Mutating a minibinder against an RTX toxin-activating acyltransferase

The target is the RTX toxin-activating lysine-acyltransferase from Herbaspirillum.

Target sequence: MADFGDVLALAQRSKVQAHYPLAILRARIFPSLWTHQYLILRKQGKAVAFINWAWLSEELSERYRHSQCYIAPEQWNSGHCLWFMEMLGSEYLGELLLGLRKIIPRDTLAHWHEIKEIGAHSGRVRTASFGPFPKSTE

Starting binder: MKLKKLVKVEKKDDEDISEFVEKLIKIIEELEGKGVIYVPKKFTFEELKEISERLAEKDPDIPTFNVLDEEKPEGKIWVLLNDDELIKKLFDIN

In silico complex, binder last:
């Protein structure tokens, strides 16, 4: 599928993902392309933004939260815990969110590991939901 | 093309939550229900709940995206207004 090439080209322009070894980039991009758990934003036929996600079991979600452990391709749709895995073209975050709101059920908590480039402590987990405001006790 | 209706809305220190929500609602009306609103100010969870509840009184389907702090009961809110034409144009979503 042309999407593979377009996403790889976009990743090479990314400040963070351009530095990933190919094996890591494959592990974090390719499973979503097979499960169709991604969005690509295109302008003038060119991919300019990308986001993908995994639906993890509760057990795997807790492991991934603490370690960013490897997630095998067959595990990317293993449960109900939503994790955003990679985002490319962050200047288009608003557009990506508009697309995601059409796909992700309301009141679903989503998680991701926040990555900072300069002087940052990586690995902080962020949480968000498509609203209304989530009822965490439910 | 970038989203032309991406709007940053500040909450002033001298506005209470009710005044701020009234401002949000006015901006939503000016946008004719299309676009994305980003609010850079952090709110407490109680404030986020109030903002969300008041927005839902206007339109219970107004989607928000609430980014939550894991260490403090605080977070930020985005308002994601429906823009089916833009979504169809930019994404392959049914």
């Amino acid at each position: 599928m042309a999407d593979f090439g377009d996403v790889l080209a976009l990743a090479q322009r990314s400040k963070v993902q351009a530095h990933y070894p190919l094996a890591i980039l494959r592990a974090r991009i390719f499973p979503s392309l097979w499960t169709h758990q991604y969005l690509i934003l295109r302008k003038q036929g060119k991919a300019v933004a990308f986001i993908n996600w995994a639906w993890l079991s509760e057990e795997l979600s807790e492991r991934y939260r603490h370690s960013q452990c490897y997630i095998a391709p067959e595990q990317w749709n293993s449960g109900h815990c939503l994790w955003f895995m990679e985002m490319l073209g962050s200047e288009y975050l608003g557009e990506l969110l508009l697309g995601l709101r059409k796909i992700i059920p309301r009141d679903t908590l989503a998680h991701w590991h926040e990555i900072k480039e300069i002087g940052a402590h990586s690995g902080r987990v962020r949480t968000a939901s498509f609203g209304p405001f989530p009822k965490s006790t439910e | 093309m970038k989203l032309k209706k991406l709007v940053k809305v500040e909450k002033k220190d001298d506005e209470d939550i009710s005044e701020f929500v009234e401002k949000l609602i006015k901006i939503i009306e000016e946008l004719e229900g299309k676009g994305v609103i980003y609010v850079p100010k952090k709110f407490t969870f109680e404030e986020l709940k109030e903002i969300s509840e008041r927005l839902a009184e206007k339109d219970p389907d107004i989607p928000t995206f609430n980014v939550l702090d894991e260490e403090k009961p605080e977070g930020k809110i985005w308002v994601l207004l429906n823009d089916d034409e833009l979504i169809k144009k930019l994404f392959d979503i049914n």

Every structure and binding outcome here is computed rather than measured.

1. We begin with N66R/L81I. The binder's Asn66, on a strand, pairs its backbone with target Ser129 and rests against Phe133; its loop residue Leu81 grazes target Leu98 and Arg101. The mutant's predicted grip is far looser than the starting design's. No reliable bound arrangement emerges, so we cannot blame either mutation, and the starting design remains the current lead.

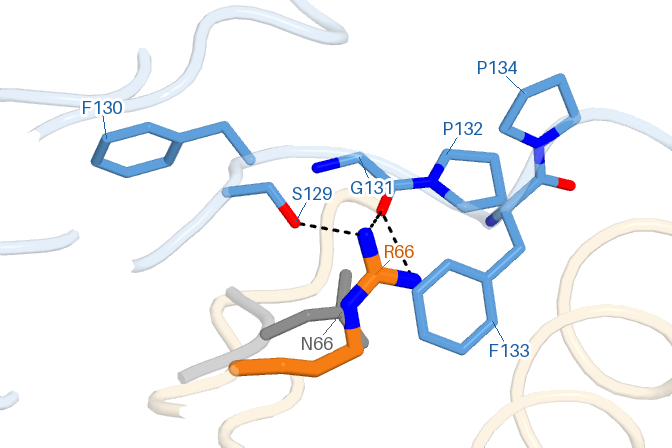
N66R near target Ser129 and Phe133, with the old side chain gray, the new one orange and target residues blue. Only one of the repeated predictions is pictured each time, with dashes for its possible hydrogen bonds; only those that persist from model to model count as bonds in the text.

2. L86Y/L90Y changes the binder's third helix. Leu86 brushes target Leu98, while Leu90 touches target Leu41 and Glu95 and pairs backbones with Arg42. On this prediction, binding would be stronger, and this becomes the current lead. Tyr86 hydrogen-bonds to target Lys43 and Glu95; Tyr90 keeps the backbone bond and lies against target Leu41 and Lys43. Tyrosine, a ring with a polar tip, plausibly suits this partly greasy, partly charged surface.

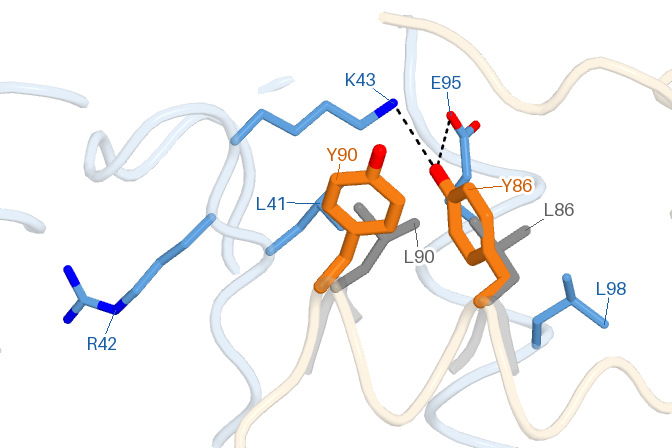
L86Y/L90Y beside target Leu41, Lys43 and Glu95.

3. L81W/N82W puts tryptophans in a binder loop, where Leu81 and Asn82 just reach target Leu98 and Lys102, respectively. The computed outcome is a loss of engagement. Trp82 meets target Leu98, but Trp81 adds nothing, and binder Tyr86 loses its bond to target Lys43. The added bulk may unsettle the neighboring helix.

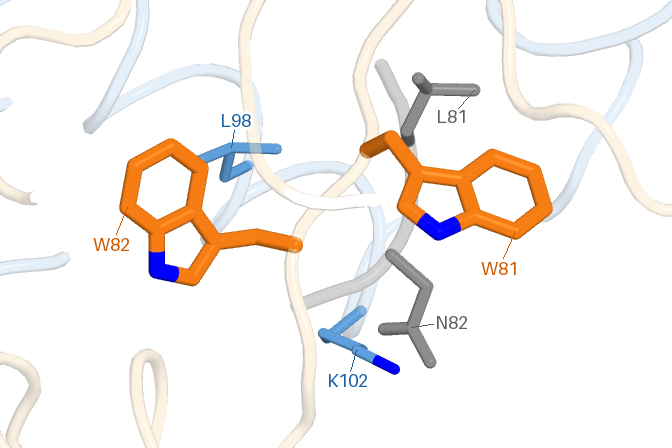
L81W/N82W near target Leu98 and Lys102.

4. In V67M/L68A, the binder's strand residue Val67 starts against target Trp112, and Leu68, just beyond, holds target Thr127 by backbone bonding and packing. The modelled grip is looser than the current lead's. Met67 still meets target Trp112, while Ala68 keeps the backbone bond but touches target Phe133 instead. Lost packing on Thr127 may matter, though contacts elsewhere shift both ways.

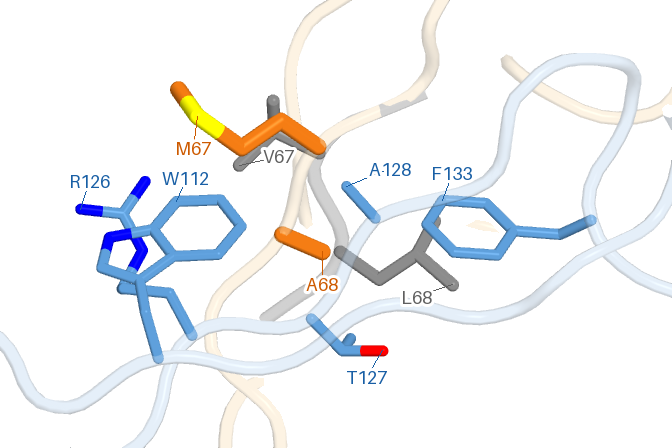
V67M/L68A with target Trp112, Thr127 and Phe133.

5. P63M/V67P alters both ends of that strand, where Pro63 touches target Arg101 and Val67 touches target Trp112. Binding is predicted to be far stronger, and we carry both mutations forward. Met63 reaches target Arg101, Arg106 and Phe130, and the preceding binder loop gains backbone hydrogen bonds to both arginines. Pro67 only skims target Thr127 and Ala128. Flexible methionine probably fills space along the arginine stems, though proline may also help by stiffening the chain.

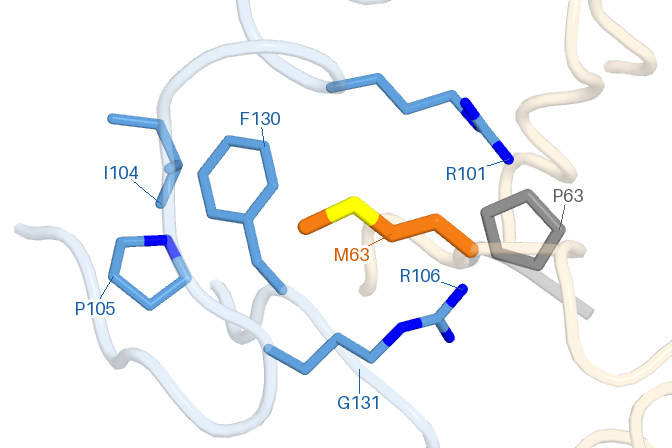
P63M among target Arg101, Arg106 and Phe130.

6. Next comes F65K/L68M. The binder's mid-strand Phe65 sits against target Leu97, Ala128 and Phe130; its Leu68 contacts target Thr127 and Phe133. The expected outcome is a large loss of engagement. The complex is too uncertain to read contacts from, but burying a charged lysine in that hydrophobic patch would likely be costly.

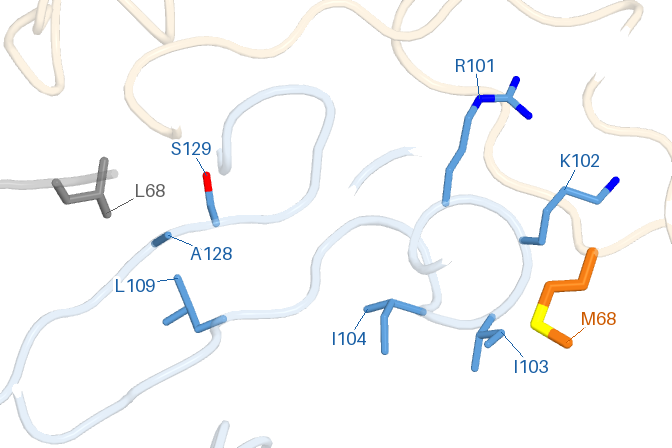
L68M, with the mutant laid onto the earlier design's pose, shown with target residues including Ala128 and Ser129.

7. A56L/K76E changes two binder residues that lack any consistent target contact, Ala56 in the second helix and Lys76 in a loop. The predicted grip is tighter, making this the current lead. Leu56 now reaches target Pro132, while Glu76 stays out of contact. The binder's Leu3 also settles against target Leu41 and Tyr92, and its Lys4 against Tyr92. Added hydrophobic contact is a plausible cause, although neither mutation is tested alone.

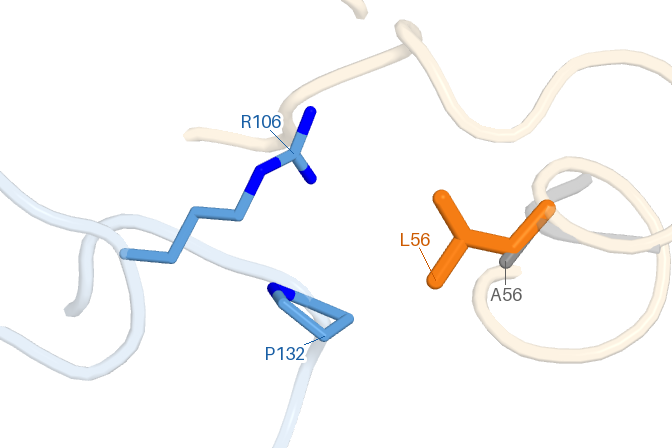
A56L near target Pro132 and Arg106.

8. Now consider I87V/F91K. The binder's helical Ile87 touches target Leu98 and Lys102, and its loop residue Phe91 nestles between the target's Leu39–Leu41 strand and the helix bearing Glu95, Leu96 and Gly99. On this prediction, binding would be weaker. Val87 touches target Leu98 and Gly99, but Lys91 retains only target Leu39. A slender, charged chain probably cannot fill this groove as a ring does.

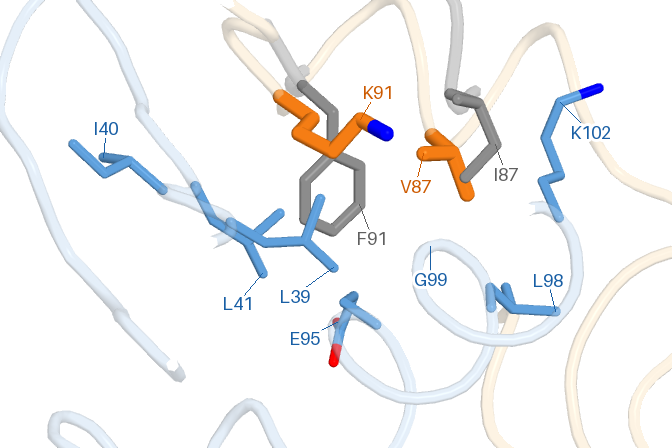
I87V/F91K with target Leu39, Leu41, Leu98 and Gly99.

9. E70Y/N82Y changes two binder loops. Glu70 forms a salt bridge with target Arg124 and touches Arg126, though it lies near the like-charged Glu114; binder Asn82 leans on target Arg101. The modelled outcome is a loss of engagement. Tyr82 keeps that contact, while Tyr70 meets target Thr127 instead of the arginines. Losing the salt bridge may outweigh any relief from repulsion.

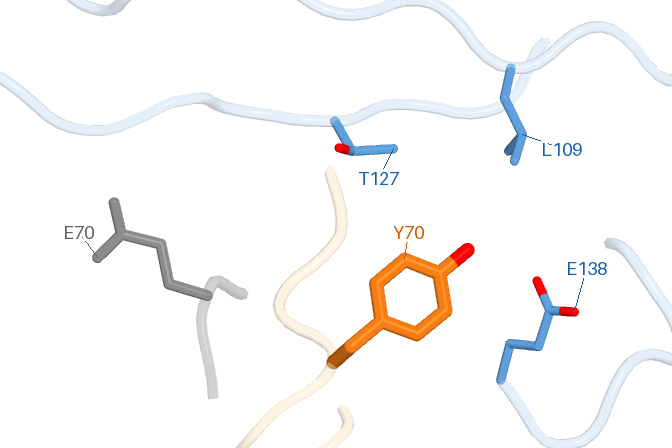
E70Y with target Leu109, Thr127 and Glu138, the old binder laid onto the new pose.

10. F65Y/L68P revisits binder Phe65, on target Leu97, Ala128 and Phe130, and binder Leu68, backbone-paired with target Thr127. The computed grip is far looser. Tyr65 keeps the same neighbors, but Pro68 loses the pairing and makes only glancing contacts. Proline has no amide hydrogen to donate, a likely explanation, though burying tyrosine's hydroxyl could also hurt.

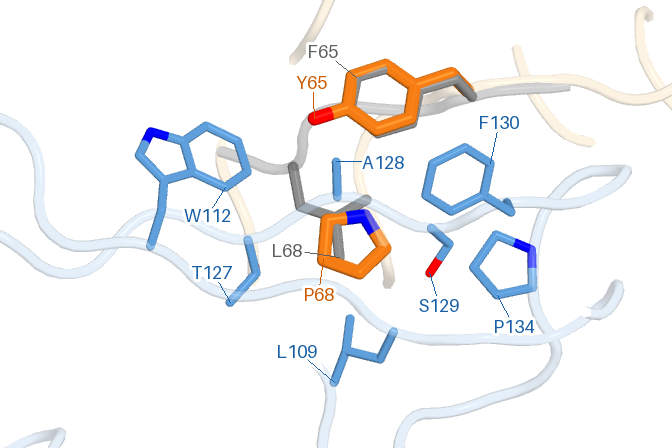
F65Y/L68P along target Thr127, Ala128, Ser129 and Phe130.

11. E70F/Y86L replaces binder Glu70, the partner of target Arg124, and binder Tyr86, which now lies across target Leu41, Glu95 and Leu98. The prediction is weaker binding. Phe70 touches target Thr127 with no salt bridge, and Leu86 has no lasting contact. Both losses may contribute.

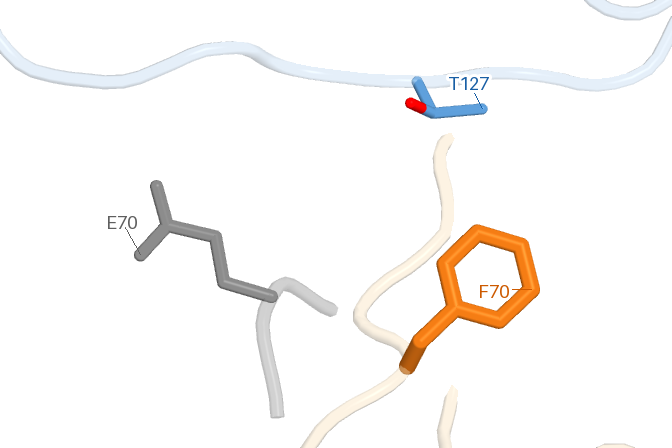
E70F beside target Thr127, the old binder laid onto the new pose.

12. In L80G/F91W, Leu80 on the binder's fourth strand starts against target Leu97 and Arg101, its backbone bonded to that arginine; binder Phe91 occupies the groove by target Leu39. The predicted outcome is a large loss of engagement. Trp91 keeps the groove contacts, whereas Gly80 loses hold of the target. A cavity left by leucine seems likely, although tryptophan's bulk cannot be excluded as a cause.

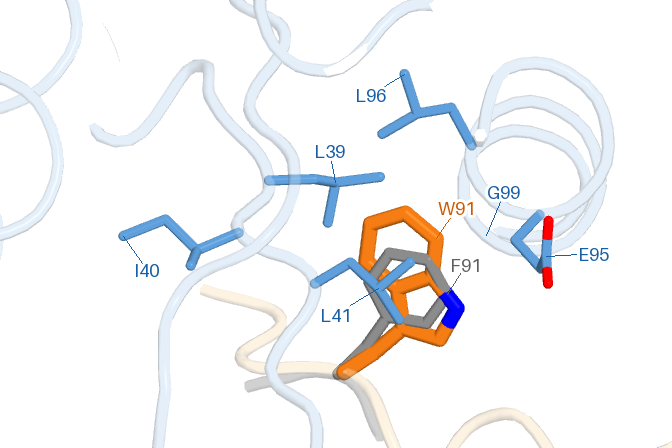
F91W among target Leu39, Leu41, Glu95 and Leu96.

13. K4R/D61E preserves charge in two binder loops. Lys4 bonds to the backbone of target Glu91 and touches Tyr92; binder Asp61 uses its backbone to bond target Arg101 and Arg106. The expected grip is about the same, so the current lead stays. Those contacts persist, and Arg4 adds a salt bridge to target Glu95, perhaps worth little in competition with water.

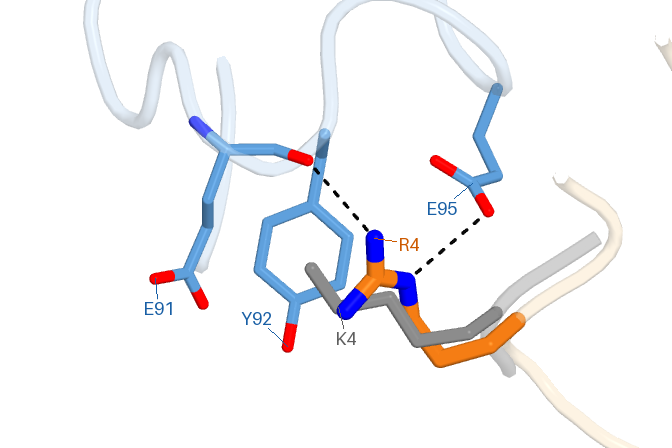
K4R near target Glu91, Tyr92 and Glu95.

14. L48V/D84F alters two binder helices, where Leu48 rests on target Phe133 and Asp84 forms a salt bridge with target Lys102. On this prediction, binding would be much weaker. The shorter Val48 scarcely reaches its partner, and Phe84 touches the lysine without balancing its charge. Poorer packing and lost charge pairing probably add up.

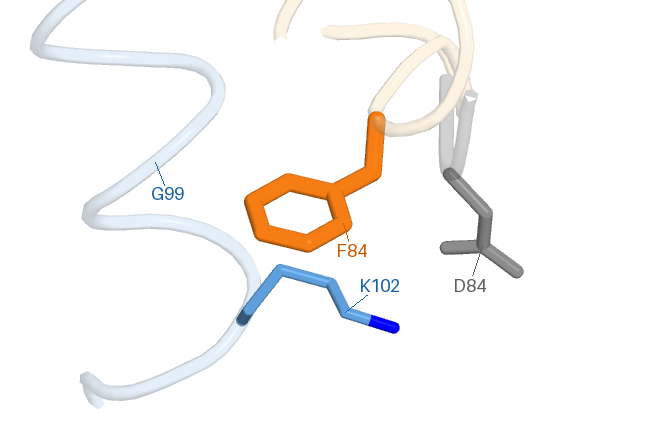
D84F beside target Gly99 and Lys102.

15. With F65L/N82E, we change the binder ring on target Leu97, Ala128 and Phe130, and the asparagine against target Arg101. The computed outcome is a large loss of engagement. Leu65 keeps the same partners, and Glu82 hardly meets the arginine despite its opposite charge. The contacts do not explain so large a drop; leucine may fill the patch less completely.

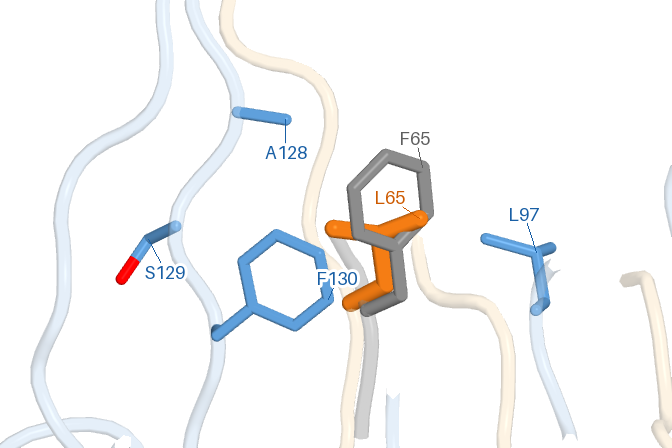
F65L with target Leu97, Ala128 and Phe130.

16. F45Y/Y86L involves Phe45, on the binder's second helix against target Phe133, and Tyr86, against target Leu41, Glu95 and Leu98. The modelled grip is looser. Tyr45 preserves its contact, while Leu86 again falls out of touch, suggesting that the ring at 86 matters, though this mutant does not isolate it.

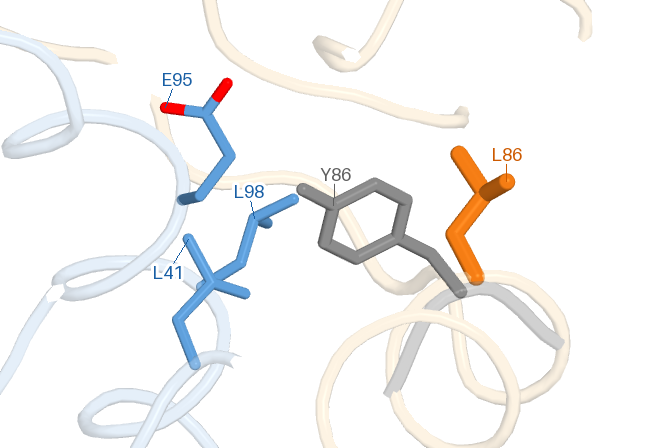
Y86L near target Leu41, Glu95 and Leu98.

17. L80N/D92W replaces binder Leu80, against target Leu97 and Arg101, and the binder's tail residue Asp92, near the like-charged target Asp3. Binding is predicted to be far weaker. Trp92 gains a backbone pairing with target Ile40, while Asn80 keeps its backbone bond to target Arg101 but loses the packing. Together with the glycine mutant, this suggests that position 80 needs hydrophobic bulk.

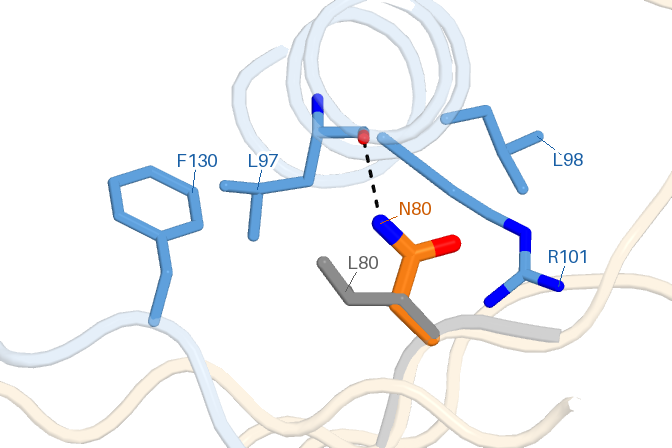
L80N among target Leu97, Leu98, Arg101 and Phe130.

18. Y86R/N94L exchanges binder Tyr86, on target Leu41, Glu95 and Leu98, and the binder's terminal Asn94, which has no regular partner. The expected outcome is a loss of engagement. Arg86 finds no stable contact, even with target Glu95, and Leu94 merely brushes target His36. Opposite charge apparently cannot substitute for the ring's packing.

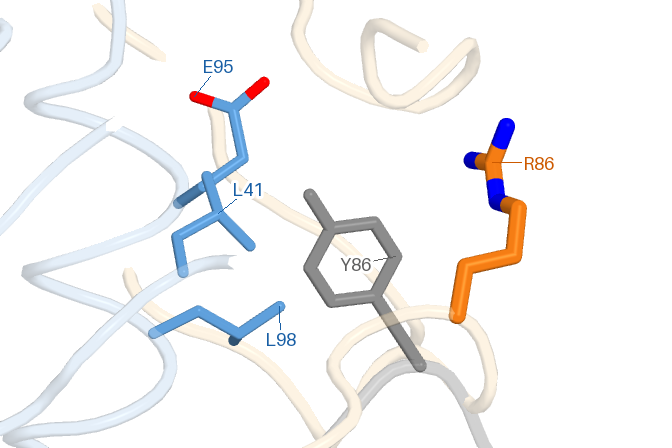
Y86R beside target Leu41, Glu95 and Leu98.

The best design overall is mutant 7, carrying A56L/P63M/V67P/K76E/L86Y/L90Y. It is predicted to bind far better than the starting design, with a confidently modelled interface.

Final binder: MKLKKLVKVEKKDDEDISEFVEKLIKIIEELEGKGVIYVPKKFTFEELKEISERLLEKDPDIMTFNPLDEEKPEGEIWVLLNDDEYIKKYFDIN

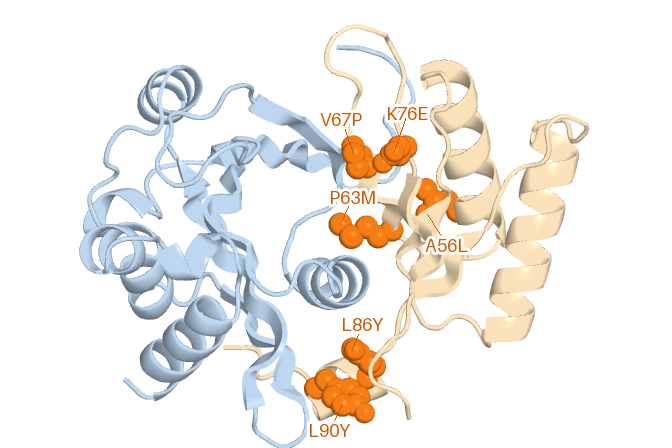
The whole final complex, with the target pale blue, the binder pale orange and side chains that differ from the start as orange spheres.

So what does this target want? The predictions favor a binder strand whose backbone at 64, 66 and 68 pairs with target Gly131, Ser129 and Thr127. Around it, they favor hydrophobic side chains: Met63, Phe65 and Leu80 over target Leu97, Arg101 and Phe130, and Phe45, Leu48 and Leu56 around target Pro132 and Phe133. The binder's aromatic Tyr86, Tyr90 and Phe91 cover the region around target Leu41 and Glu95, while its acidic Glu70 and Asp84 answer target Arg124 and Lys102.

Because the mutations come in pairs, each individual preference is an inference. With that caution, the predictions favor keeping phenylalanine at 65 and avoiding charge at 91, small or polar residues at 80, proline at 68, leucine or arginine at 86, and aromatic rings in place of the salt-bridging acids.